# A nanobody against the helical face of an anti-sigma factor antagonist

An arginine stands out from one helix of the target, an anti-sigma factor antagonist from Candidatus Competibacteraceae. It offers a binder both a charged tip for pairing and a long aliphatic stem to lean against. Nonpolar residues lie beside it, and more basic residues follow along the helix. All structures and binding effects described here are computed, and none has been measured.

Target sequence: MDILEESRDGIVVVAPRGRIDCNTSAHLERKLLALLEPASRGLVIDFTGVDYISSAGLRVMLVLAKRLRGGRGALVLCQLNDLIQDVFKMSGFNKVMAIVATRAEALAKLP

Starting nanobody: DVQLVESGGGLVQPGGSLRLSCAASESLFGRYFDAWYRQGPGEQRELVAVIMEEEQPFYADSVKGRFTISRDNAKNMVYLLMSNLRPEDTAVYYCNRLLDEPWGQGTQVTVSS

Structure prediction before any mutation:
Amino acid sequence: MDILEESRDGIVVVAPRGRIDCNTSAHLERKLLALLEPASRGLVIDFTGVDYISSAGLRVMLVLAKRLRGGRGALVLCQLNDLIQDVFKMSGFNKVMAIVATRAEALAKLP
Amino acid sequence: DVQLVESGGGLVQPGGSLRLSCAASESLFGRYFDAWYRQGPGEQRELVAVIMEEEQPFYADSVKGRFTISRDNAKNMVYLLMSNLRPEDTAVYYCNRLLDEPWGQGTQVTVSS
């Protein structure tokens, strides 16, 4: 799984590509957890390249949201396609983390 | 298919406590998470708590500090210990792992003075 990363001014933007499932979620989780310290203002996950998320992927997102609730930064997800938005709505996870339409909106939500 | 059966609900006064149970028909071992949800009258179902291996549990802000989720893998049970209950906690409570499992009938919790 390819994972693009940009960092500026304490904001880290991560753009994974492909499927977030049981075969990819462990690698993605390790990568994202290593970025929590540099992401002092927040972590943005850009879903533009993501076409599928499973329960394994949902678990990763909840772990990040929980860890950041105890810290200084924020977690914002953006660019979710309709199928992925439906998964977050069905799980109720859309009510416990910030999801916005665009990367620009995600950056604006960070302190 | 895993069958999930909720129990332990009832009528309780404000400030009281209840322990809800969720019995699974198959082993809970190796699952990504277990969750409790609730649905109040005329409301949509909402996430209450999530238990995950290797992480501390997640709680909705409305219940944090009052509710405790736990799991007994040997008994295939998930629990929700509810303390300092409030009238707004009145709801049907459900357990689920999402995506792959049907919802059970739930267990009614009513907090009334």

Residues are numbered sequentially along each chain, without an antibody numbering scheme. The arginine is target R59, which the starting binder meets with Y32 in CDR1 and with M52 and E53 in CDR2. Binder V50, M52 and F58 gather around target L62, while binder F33 and L47 rest against target F93. Each trial alters the binder and is compared with the reference, the best design so far, which is initially the starting nanobody.

## 1. Y32S

The Y32S variant is likely to bind the target about as well as the reference. In CDR1, the tyrosine lies against target S55, A56 and R59. Serine still reaches S55 and R59 and forms a hydrogen bond to the backbone of A56. Elsewhere, binder F33 meets target R59, binder L99 meets target S54, and binder E55 pairs with target K66. These gains may offset the loss of the ring, which appears dispensable. The reference stays the same.

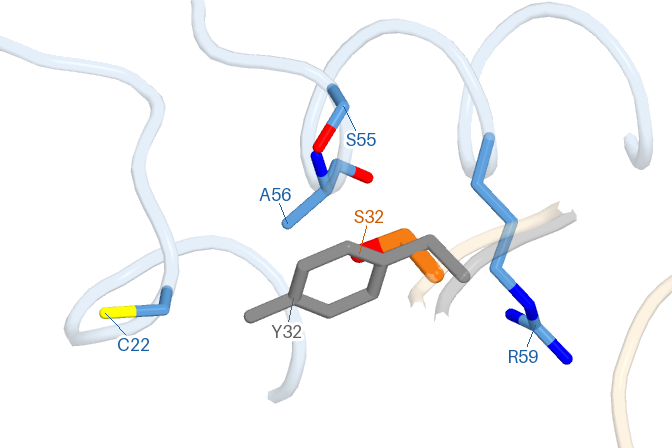
Y32S beside target C22, S55, A56 and R59, with the old side chain in gray, the new one in orange and target residues in blue. These views use one predicted model apiece and draw its polar contacts as dashes; the text goes by what most predictions agree on, which may be fewer bonds.

## 2. V50T

In terms of binding the target, V50T presumably makes the binder far inferior to the reference. V50, in CDR2, touches target L62, and the threonine variant cannot be placed reliably on the target. Threonine has nearly the shape of valine but trades a methyl group for a hydroxyl. The likely cost is burying that polar group against a leucine, which offers it no hydrogen bond.

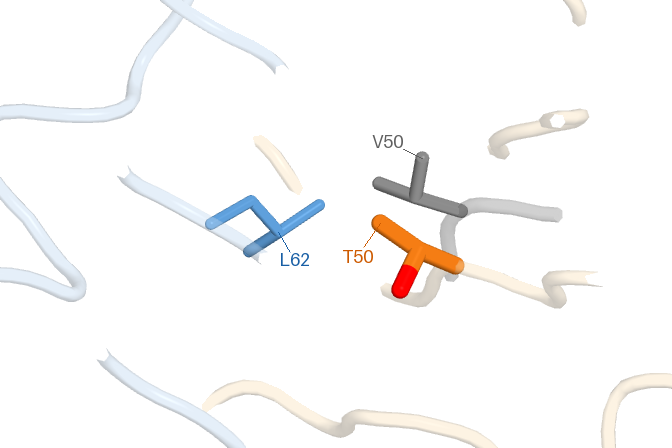
V50T beside target L62.

## 3. P57I

Incorporating P57I is predicted to reduce affinity. The CDR2 proline only grazes target K66, whereas isoleucine makes a main-chain hydrogen bond to it. However, binder E53 loses its main-chain hydrogen bond to target R59, and binder E55 leaves target V63, although it also escapes the like charge of target E29. Proline restricts the backbone, so its value may lie in positioning the rest of the loop.

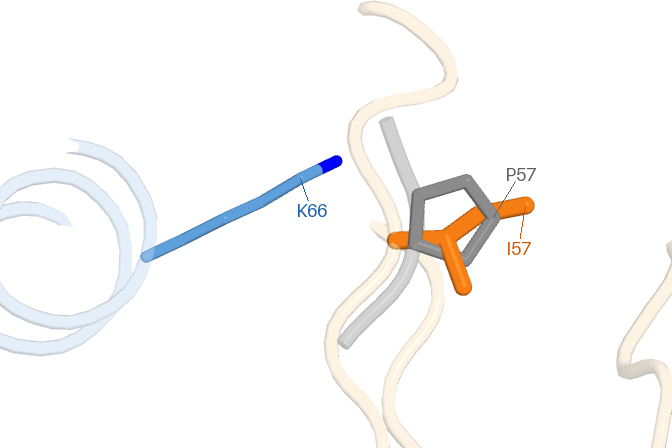
P57I beside target K66.

## 4. F58G

For binding to the target, F58G is predicted to be severely detrimental. This CDR2 phenylalanine spans target L62, K66, R69 and V96, and with glycine no dependable arrangement of the complex emerges. An aromatic ring suits a patch made of aliphatic residues and the stems of basic ones. Glycine probably leaves that surface uncovered and may also loosen the binder's backbone.

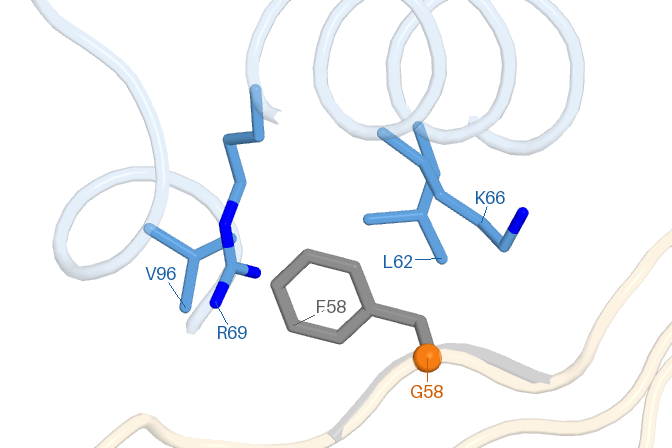
F58G, with the variant laid onto the earlier design's pose, beside target L62, K66, R69 and V96.

## 5. Q56L and L99F

Under Q56L and L99F together, modelled binding to the target is worse. At binder position 56 in CDR2, leucine skims target K66 just as glutamine does. In CDR3, L99 touches target S55, and the larger phenylalanine extends to target S54, L58 and V87 as well. Binder L47, M52 and F58 pick up target G92, V63 and A65, respectively.

Yet the CDR2 changes seen with P57I recur: binder E53 loses its hydrogen bond to target R59, and binder E55 withdraws from target V63 and E29. The added nonpolar contact may come at the price of a shifted fit. Neither substitution can be blamed individually, and neither is kept.

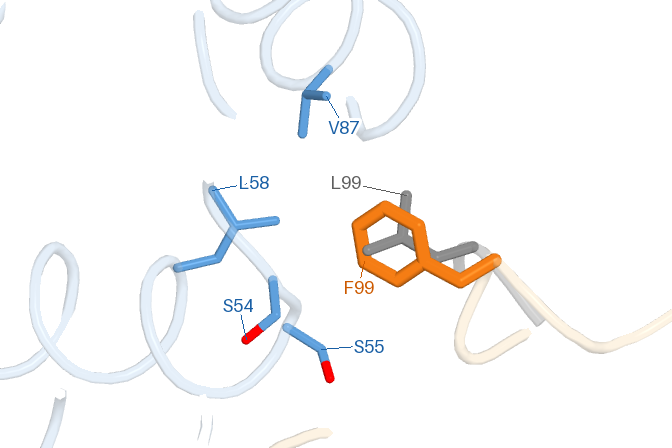
L99F beside target S54, S55, L58 and V87.

## 6. R97K

The predicted affinity of the R97K variant, set against the reference, comes out far behind. R97, in CDR3, has only a glancing contact with target S55, yet the lysine variant has no well-defined position on the target. The interface contacts do not explain this. Lysine preserves the charge, so the arginine's guanidinium group may have a structural role within the binder.

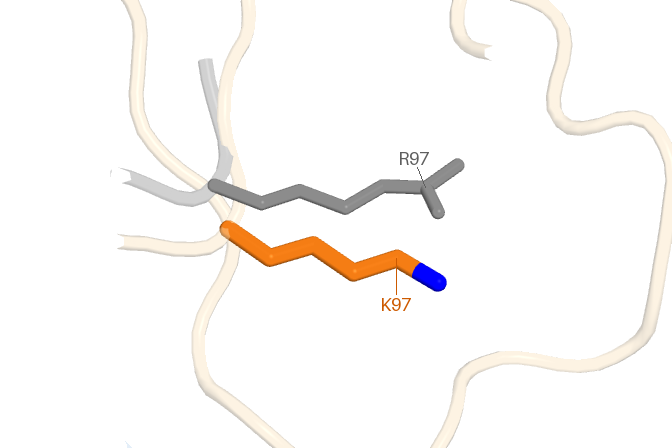
R97K, with no target residue close enough to be drawn.

## 7. E54Y

The E54Y variant is likely to bind the target about as well as the reference. The CDR2 glutamate merely brushes target R59, and tyrosine finds no lasting contact. Exchanging an acid for an aromatic ring with so little effect suggests a position facing mainly solvent. The substitution is not carried forward.

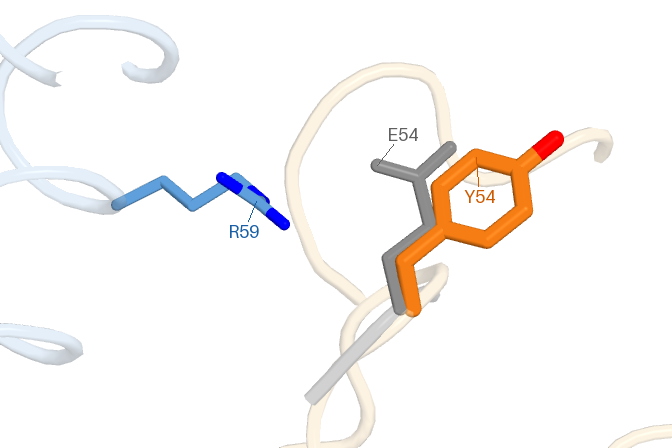
E54Y near target R59.

## 8. P57N

In terms of binding the target, P57N presumably makes the binder inferior to the reference. Asparagine does not retain even the proline's light touch on target K66. Binder Q56 settles against that lysine and binder L99 reaches target S54, but the hydrogen bond from the main chain of binder E53 to target R59 disappears again. A polar and a nonpolar replacement share this loss, supporting the idea that proline shapes CDR2.

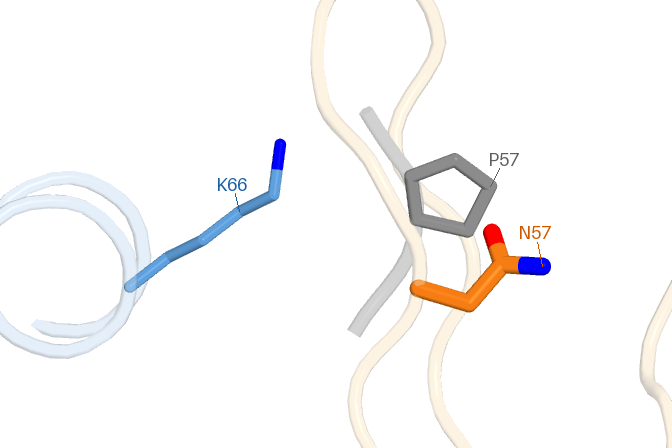
P57N near target K66.

## 9. M52F

Incorporating M52F is expected to reduce affinity sharply. The CDR2 methionine lies against target R59 and L62, while the phenylalanine variant yields no trustworthy model of the complex. Both side chains are nonpolar, so shape is the probable difference. Methionine can bend along a helix surface where a broad, rigid ring may not fit.

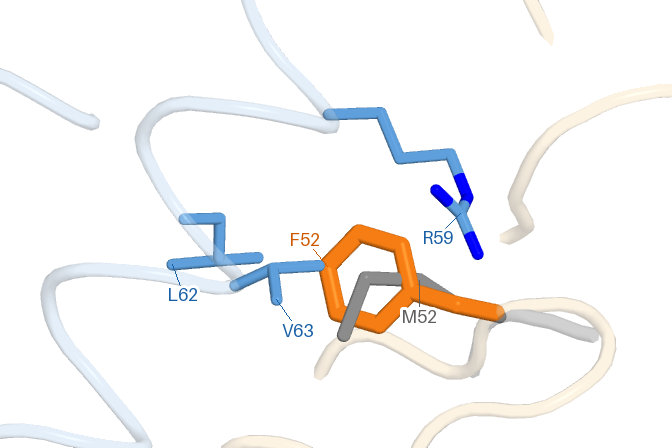
M52F, with the variant laid onto the earlier design's pose, beside target R59, L62 and V63.

## 10. M52Y

For binding to the target, M52Y is predicted to be strongly detrimental. With tyrosine replacing the methionine against target R59 and L62, the binder's placement again becomes uncertain. A hydroxyl could in principle hydrogen-bond to the arginine, but it brings no rescue. The two aromatic variants together suggest that the ring itself is the obstacle.

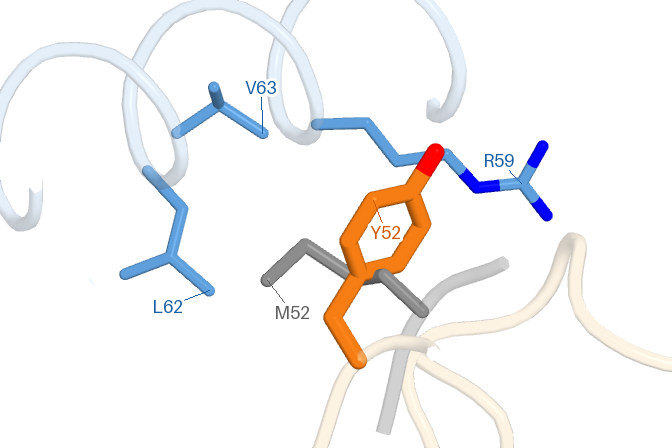
M52Y beside target R59, L62 and V63.

## 11. V50G

Under V50G, modelled binding to the target is much worse. Glycine removes the side chain that meets target L62, and no convincing bound arrangement remains. Threonine keeps the size but adds polarity, while glycine gives up the volume. Both results fit a need for compact nonpolar bulk here, although effects on the binder's own fold cannot be excluded.

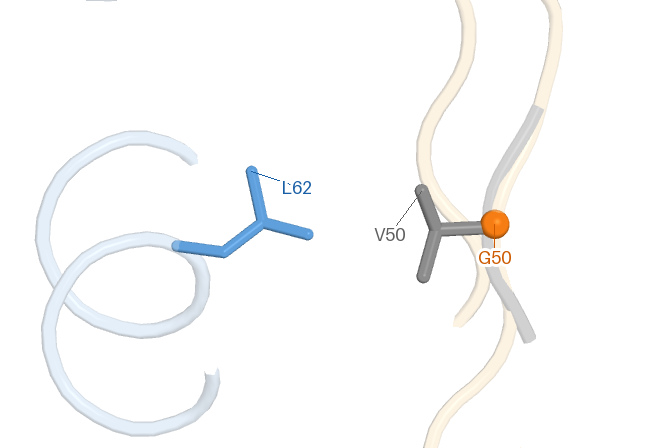
V50G, with the variant laid onto the earlier design's pose, beside target L62.

## 12. F33H

The computed affinity of the F33H variant, set against the reference, comes out far behind. In CDR1, F33 rests against target F93, whereas the histidine variant cannot be positioned with any certainty. Histidine is aromatic but smaller and more polar, and its ring nitrogens are probably costly to bury beside a phenylalanine.

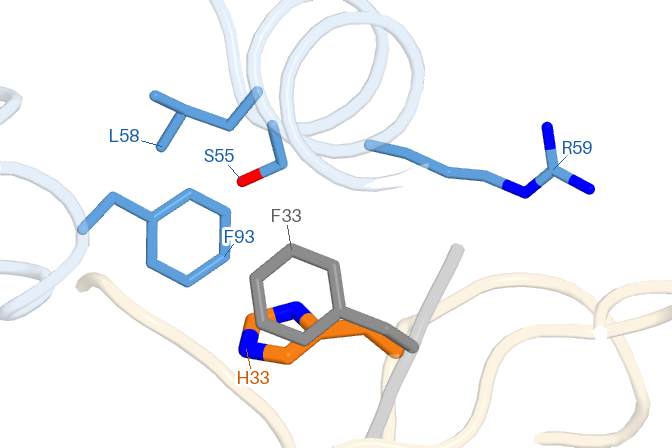
F33H, with the variant laid onto the earlier design's pose, beside target S55, L58, R59 and F93.

## 13. F33I

The F33I variant is likely to bind the target less tightly than the reference. Its placement is also unreliable, so nothing can be said firmly about what replaces the ring's contact with target F93. The predicted penalty is milder than with histidine. Nonpolar character therefore seems to help, but a branched side chain apparently cannot match the reach and flat face of phenylalanine.

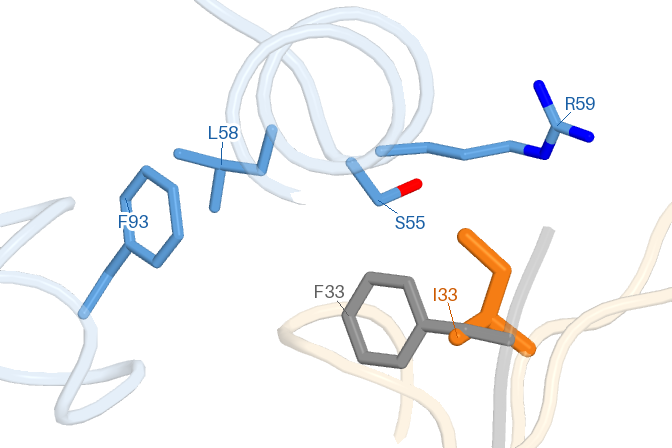
F33I beside target S55, L58, R59 and F93.

## 14. Q56S

In terms of binding the target, Q56S presumably makes the binder superior to the reference. Where the CDR2 glutamine hardly meets target K66, serine forms a hydrogen bond with it. Neighboring binder E55 now lies against the same lysine and makes a salt bridge to it, and no longer sits close to the like charge of target E29.

The short polar side chain plausibly lets the loop settle with better-matched charges. The salt bridge alone may not suffice, since it also appears with Y32S without a predicted gain. The Q56S variant becomes the reference.

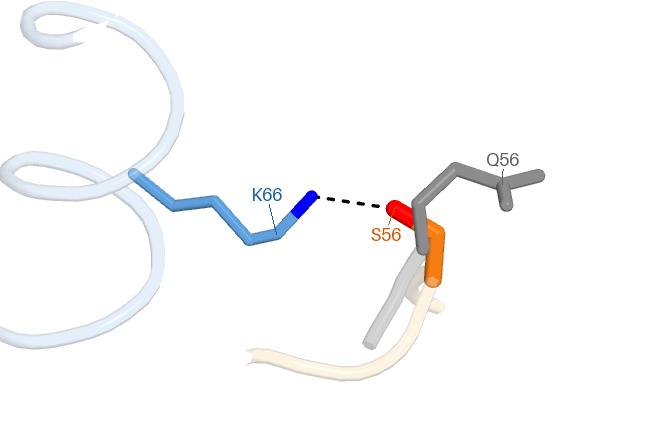
Q56S beside target K66.

## 15. R31K and L98N

Incorporating R31K and L98N into the Q56S design is predicted to boost affinity. At binder position 31 in CDR1, neither arginine nor lysine holds a persistent contact with the target. In CDR3, L98 lies against target S91, whereas N98 hydrogen-bonds through its main chain to target S55. Binder L99 takes over the contact with S91 and gives up one with target L58.

CDR3 thus seems to rearrange, gaining a polar attachment while keeping S91 covered. The visible changes center on position 98, but the substitutions are tested only together and their contributions cannot be separated. Both enter the new reference.

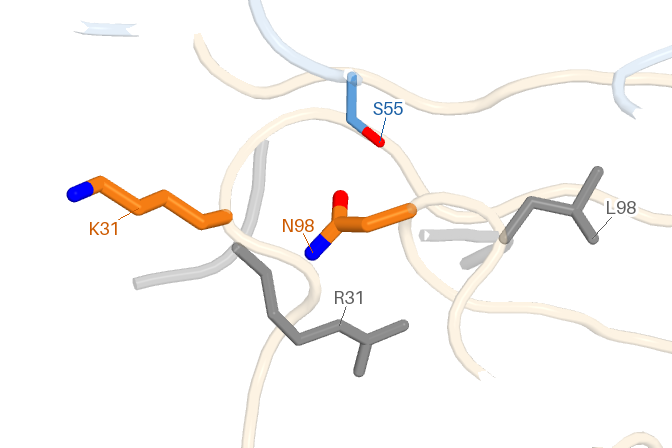
L98N and R31K, with the old binder laid onto the new pose and target S55 drawn.

## 16. E53D

For binding to the target, E53D is predicted to be beneficial. The CDR2 glutamate holds target R59 through a main-chain hydrogen bond, while aspartate forms a salt bridge with it. The charge is unchanged, so the shorter side chain probably places its carboxylate better.

CDR1 adjusts as well. Binder K31 pairs with target E29 and joins binder F33 against R59, while binder Y32 no longer lies against target S55, A56 and R59. That exchange agrees with the earlier indication that the tyrosine ring is dispensable. E53D is kept.

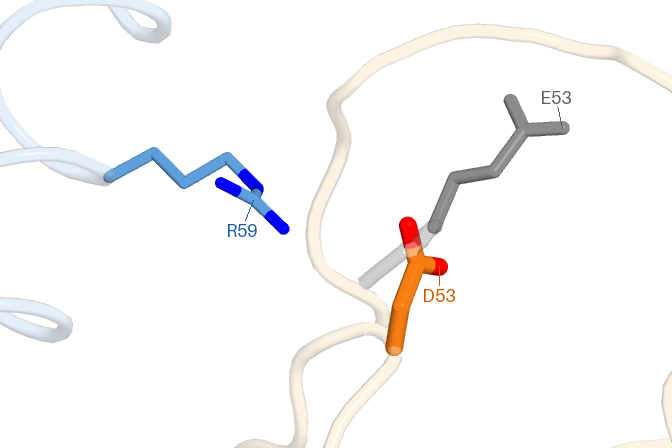
E53D beside target R59.

## The resulting design

The best design overall carries R31K, E53D, Q56S and L98N. It is predicted to bind far better than the starting nanobody, and its interface is modelled with confidence.

Final sequence: DVQLVESGGGLVQPGGSLRLSCAASESLFGKYFDAWYRQGPGEQRELVAVIMDEESPFYADSVKGRFTISRDNAKNMVYLLMSNLRPEDTAVYYCNRNLDEPWGQGTQVTVSS

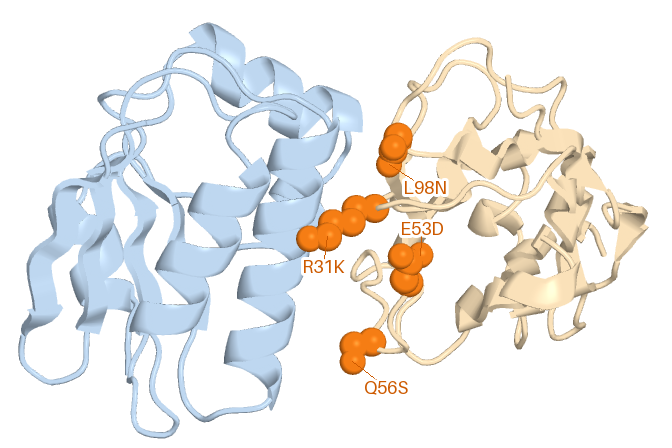
The whole final complex, with the target in pale blue, the binder in pale orange and the side chains that differ from the start as orange spheres.

## What this target asks of a binder

The predictions favor a closely fitted nonpolar center over target L62 and F93. The binder supplies it with phenylalanine at 33, compact valine at 50 and flexible methionine at 52, while the ring of F58 extends the cover to target A65, K66, R69 and V96.

Around this center, they favor matched charges and short polar side chains. Binder D53 pairs with target R59, and binder K31 with target E29. In the final model, binder S56 rests against target K66, and the main chain at S56 and P57 hydrogen-bonds to target R69. Binder N98 engages target S55, though its benefit is predicted only in combination with K31. Binder Y37 and L99 attend to target S91.

The changes to avoid, by these predictions, are added polarity or lost bulk at binder positions 33 and 50, aromatic rings at 52, and removal of the ring at 58. P57 and R97 are best retained even though their side chains have little direct contact with the target. Positions 32 and 54 each tolerate the one replacement tried, and appear to offer the most freedom.